The target was human probable carboxypeptidase X1 (CPXM1).

Target sequence: TGCPPLGLESLRVSDSRLEASSSQSFGLGPHRGRLNIQSGLEDGDLYDGAWCAEEQDADPWFQVDAGHPTRFSGVITQGRNSVWRYDWVTSYKVQFSNDSRTWWGSRNHSSGMDAVFPANSDPETPVLNLLPEPQVARFIRLLPQTWLQGGAPCLRAEILAC

Starting nanobody, numbered sequentially along the chain: EVQLLESGGGEVQPGGSLRLSCAASGFTFSYFAISWYRQAPGKQREWVSQIYTWGHTKYAESVKGRFTISRDNAKNTLYLQMSSLRAEDTAVYYCARHDTPRGYDYFDYWGQGTLVTVKP

Backbone model:
Amino acid sequence: TGCPPLGLESLRVSDSRLEASSSQSFGLGPHRGRLNIQSGLEDGDLYDGAWCAEEQDADPWFQVDAGHPTRFSGVITQGRNSVWRYDWVTSYKVQFSNDSRTWWGSRNHSSGMDAVFPANSDPETPVLNLLPEPQVARFIRLLPQTWLQGGAPCLRAEILAC
Amino acid sequence: EVQLLESGGGEVQPGGSLRLSCAASGFTFSYFAISWYRQAPGKQREWVSQIYTWGHTKYAESVKGRFTISRDNAKNTLYLQMSSLRAEDTAVYYCARHDTPRGYDYFDYWGQGTLVTVKP
């Protein structure tokens, strides 16, 4: 891999560049979908440790705007850090765009179909997925496909890019 | 189907003890914070105690030192050990599953309740 983190964890990528299809609340919004972000520890703290889509969202996605054409090479995901409820995505697809309107997917070389990446099986352990081929684009989306049974699509992420 | 079923209520004299249970089914119990609430006749529902996913506990000031919340994740059961009971503890006791991120008052499932009566 050799590509460094884009900067979700480090805050180099500002909140304004993160967007999602839906959020269960502000405290589970896309700005909370940053690798290693932690929930608050006080009962009155309204910020939890992940982005979570609404449970009714049939097509959830989490989007990062790199701000310019960027060579994306990998994705790291974690589940939801929380004192109240564990959740995590178990598989996702990845899409790219130059204008946030027209999207293309990362492809599985063997099948020629969109790649489905195995994701998380617990709240904290990060899982790295290298893209089959790096892609040059401005926008990248993670599209949860499956998640913890009886739960919701929740994740934290970092993007590897050059 | 998510279900929470409280039991163990009854009548008790002041200073007595009771142990309430809340049997959970239909979800992975260990993945959720769970709370006890109570409601006396004509009063608003009041938070009593909670236990987080990682085991830490909190108590309302009115019950500290007298009540102990615990959970047995292998049996999918929440407990409330109540001691030094007072007339003011008379209420229907409910268990509730938190559906956070807010950490307060937002619960997606409640039990039917179990009545505790402390005689005057």

Every structure and effect on binding reported here came from computation, not experiment.

## Variant 1: T100L

Carrying T100L in the binder's CDR3, the modelled complex was probably less stable than the starting design, which remained the reference (the best design so far). Neither could be placed reliably on the target, so contacts could not explain the result.

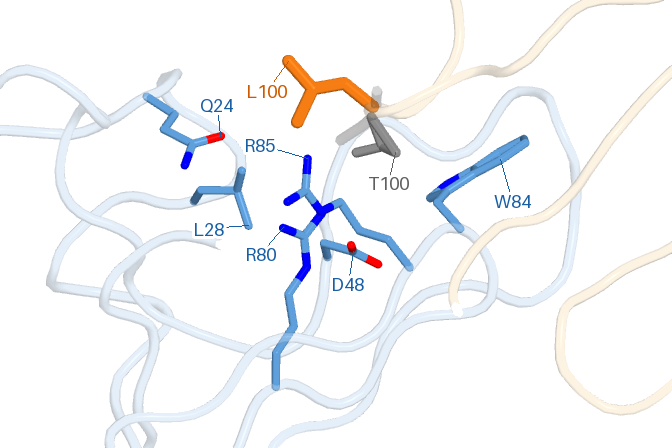
T100L near target D48, R80 and W84, with the old side chain gray, the new one orange and target residues blue. These views use one predicted model apiece and draw its polar contacts as dashes; some don't hold up in repeat predictions, and the text doesn't count them.

## Variant 2: W54L

With W54L in place in CDR2, predicted binding stayed about level, and the swap was not kept. The leucine only grazed target V83 and Y86, apparently gaining little from its hydrophobic surface.

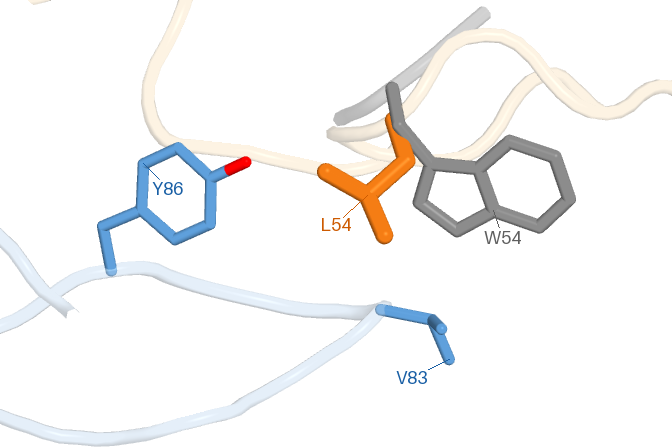
W54L beside target V83 and Y86.

## Variant 3: W54G

W54G was predicted to enhance affinity and became the reference. Glycine made only a glancing contact with target Y86, too little to explain the gain. Having no side chain, it may have given CDR2 room or backbone freedom that neither tryptophan nor leucine allowed.

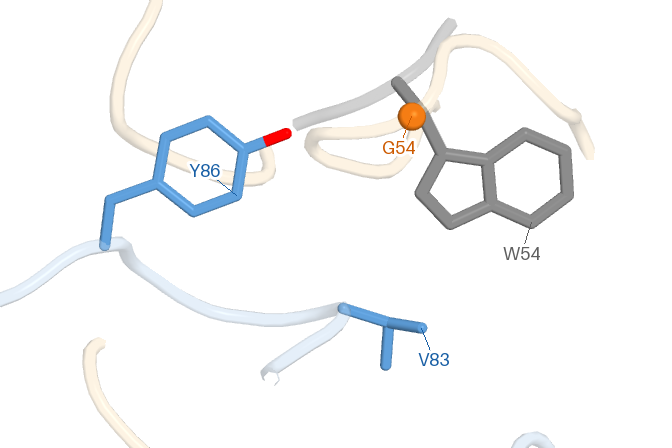
W54G beside target V83 and Y86.

## Variant 4: Y52W

For Y52W in CDR2, computed affinity showed a steep decline from the reference. The tyrosine had rested against target V83 and W84, whereas the tryptophan variant had no dependable binding position. The larger ring may not have fitted there.

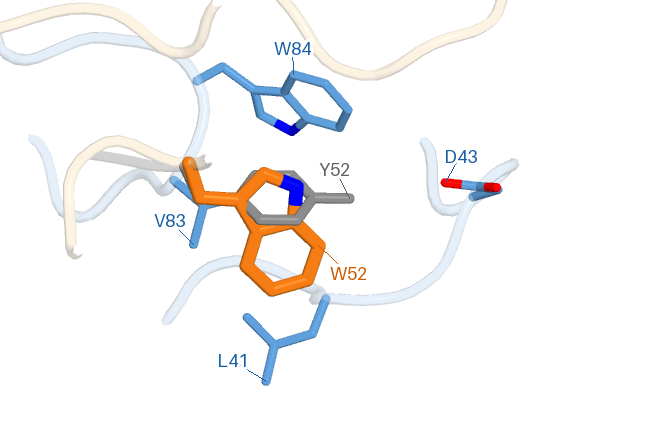
Y52W with target L41, D43, V83 and W84.

## Variant 5: T53R

The T53R variant looked like a far worse binder than the reference in the prediction. This CDR2 threonine had hydrogen-bonded to the backbone of target S82 and V83 while nestling against V83, R85 and Y86. Its own backbone had also bonded to V83 and Y86. With arginine, no reliable complex emerged, suggesting that the niche could not hold a long, charged side chain.

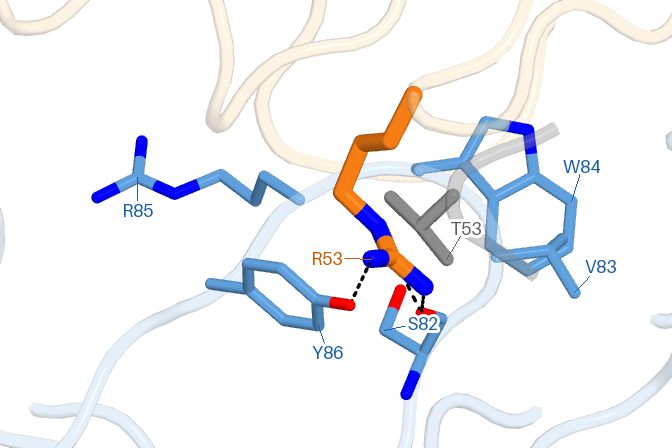
T53R against the target loop from S82 to Y86.

## Variant 6: T53S

Introduced into the reference, T53S produced a large predicted loss in binding. The binder's placement again became uncertain. Serine retains threonine's hydroxyl but lacks its methyl group, so the branched shape may have mattered more than hydrogen bonding alone.

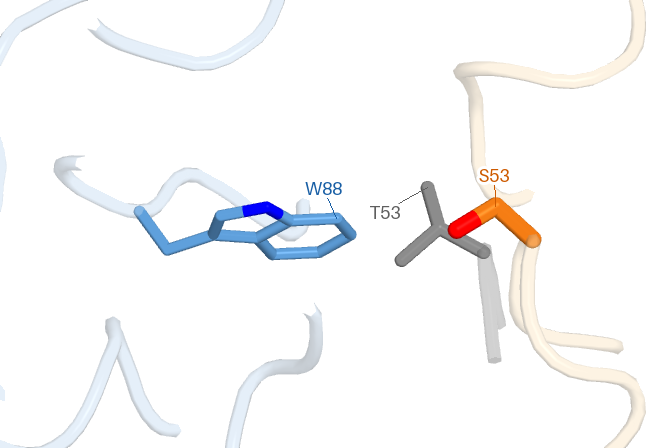
T53S with target W88, the old binder overlaid on the new pose.

## Variant 7: Q50R

Carrying Q50R in CDR2, the modelled complex appeared more stable, and this variant became the reference. Glutamine had lain against target W84. Arginine preserved that contact and added a salt bridge to target D43, as did binder K58. Pairing positive charges with this acidic loop residue likely accounted for the gain.

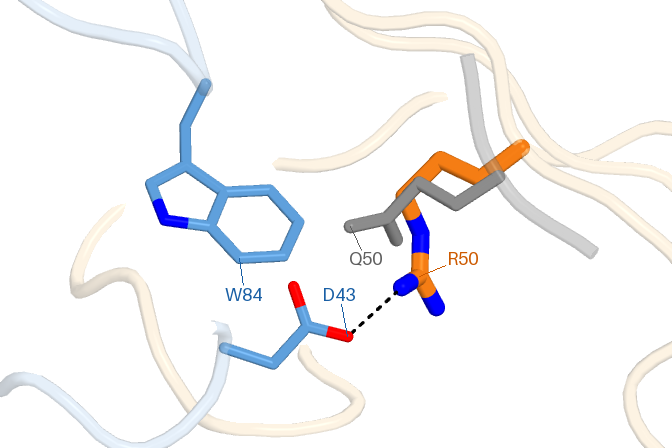
Q50R with target D43 and W84.

## Variant 8: A33F+R102M

With A33F+R102M in place, predicted binding fell. In CDR1, phenylalanine retained alanine's packing and backbone hydrogen bond with target W84. In CDR3, arginine had only brushed target L46, while methionine lay against L46, Y47, D48 and W84 and bonded through its backbone to S25.

Elsewhere, binder H98 lost contact with target W84, and the salt bridge to target R85 passed from binder D99 to D105. Such rearrangements may have outweighed the new packing, though neither swap could be blamed alone.

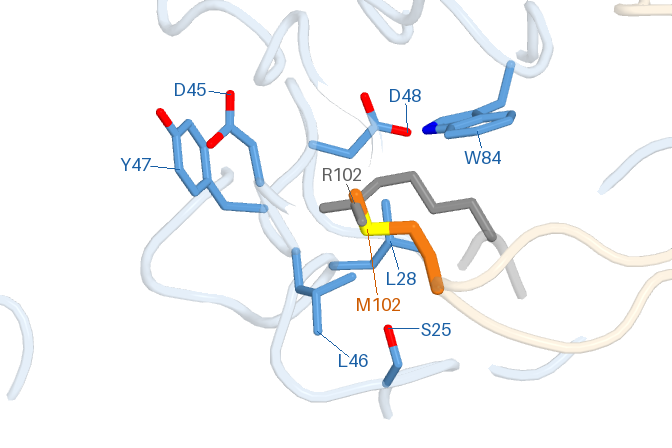
R102M with target S25, L46, Y47, D48 and W84, the old binder overlaid on the new pose.

## Variant 9: Y31L

Y31L in CDR1 was predicted to be roughly affinity-neutral and was not kept. Like tyrosine, leucine touched target Y86, W88 and L148 and shared a backbone hydrogen bond with Y86. This hydrophobic patch apparently did not require an aromatic partner.

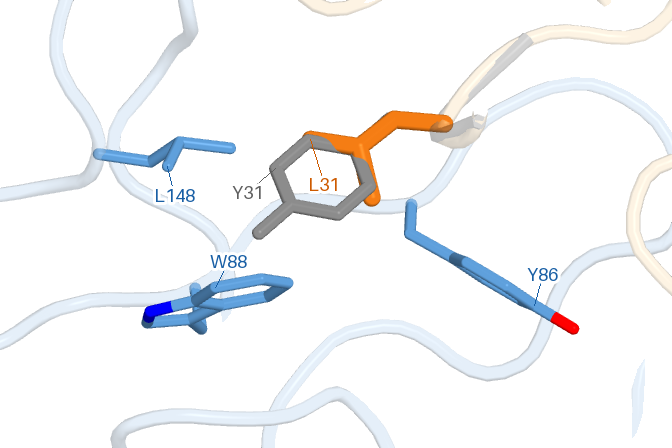
Y31L against target Y86, W88 and L148.

## Variant 10: T53V+H56L

For T53V+H56L in CDR2, computed affinity showed no real departure from the reference, which stayed unchanged. Valine gave up threonine's side-chain hydrogen bonds but kept the backbone bond to target V83 and the packing against V83 and Y86. Binder H56 had touched target V83, whereas leucine found no steady partner.

Valine is branched like threonine, so the result supported a role for shape at position 53, although the accompanying swap made this inference less secure.

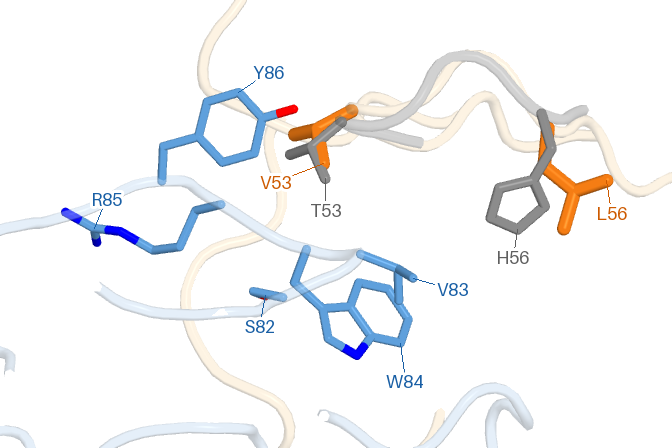
T53V+H56L along the target loop from S82 to Y86.

## Variant 11: H56R+T100Y

The H56R+T100Y variant was predicted to be a better binder and became the reference. At position 56, arginine traded histidine's contact with target V83 for a hydrogen bond to the backbone of target L41. At position 100, tyrosine traded threonine's hydrogen bond to target R80 for packing against D48 and W84. Binder P101 also settled onto target Q24 and L28.

Arginine's reach and tyrosine's broad ring could each have helped, but their contributions were not separated.

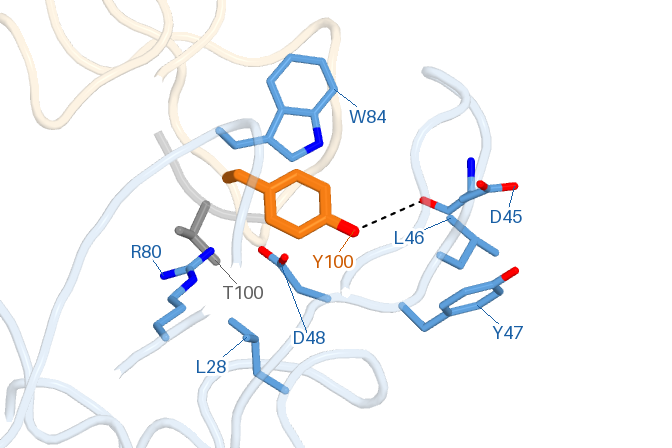
T100Y with target residues including D48, R80 and W84.

## Variant 12: Y31M+Y52I

Introduced into the reference, Y31M+Y52I produced a large loss in predicted binding. Methionine kept the backbone bond to target Y86 and touched L148 and G150, but no longer lay against Y86 or W88. Isoleucine retained contact with target V83 while losing tyrosine's hydrogen bond to D43 and its packing against W84.

The binder also shifted, and its R56 and Y100 lost their contacts. Both swaps reduced contact with the target's aromatic residues, so either could have contributed.

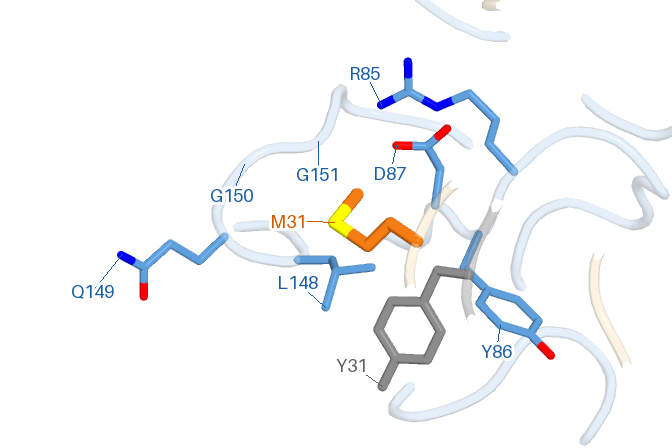
Y31M near target Y86, L148 and G150.

## Variant 13: A33M

Carrying A33M, the modelled complex appeared less stable than the reference. Methionine preserved alanine's contacts with target W84, but the binder moved. Its R50 and H98 came away from W84, and its Y100 from target D48. New salt bridges from binder R56 and K58 to target E42 did not compensate. Extra bulk at position 33 probably displaced the residues surrounding W84, a reading also consistent with A33F+R102M.

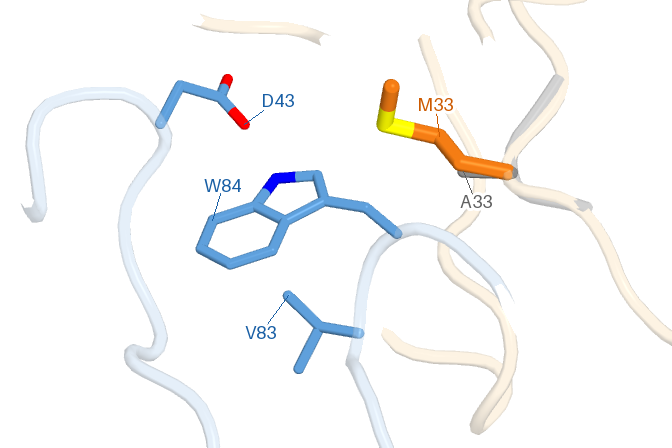
A33M with target D43, V83 and W84.

## Variant 14: Y31H

With Y31H in place, predicted binding stayed about level, and the reference was retained. Histidine reproduced tyrosine's backbone bond to target Y86 and its contacts with Y86, W88 and L148, which likely explained the tolerance.

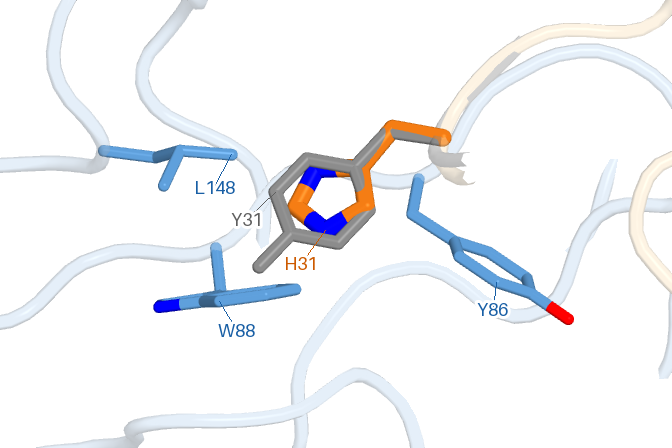
Y31H against target Y86, W88 and L148.

## What the predictions favored

The best design carried Q50R+W54G+H56R+T100Y. It had a confidently modelled interface and was predicted to bind far better than the start.

Final sequence: EVQLLESGGGEVQPGGSLRLSCAASGFTFSYFAISWYRQAPGKQREWVSRIYTGGRTKYAESVKGRFTISRDNAKNTLYLQMSSLRAEDTAVYYCARHDYPRGYDYFDYWGQGTLVTVKP

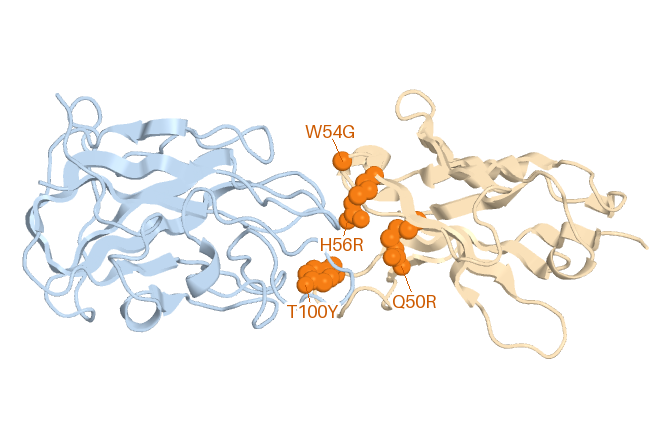
The whole final complex, with the target pale blue, the binder pale orange and side chains that differ from the start as orange spheres.

The predictions favored a binder that gripped the target loop from S82 to Y86. Binder Y31, A33 and T53 formed backbone hydrogen bonds with it, while A33, R50, Y52, T53, H98, Y100 and Y104 enclosed target W84. Nearby, target D43 suited positive partners at binder positions 50 and 58 and a hydrogen bond from Y52. Arginine at 56 and tyrosine at 100 were favored as a pair.

The preferred side chains elsewhere were a small alanine at 33, tyrosine at 52, a compact branched residue at 53 and glycine at 54. Position 31 was more permissive, accepting tyrosine, leucine or histidine. The predictions argued against added bulk at 33, tryptophan at 52, arginine or serine at 53, and swaps that gained outlying contacts while loosening the hold on target W84.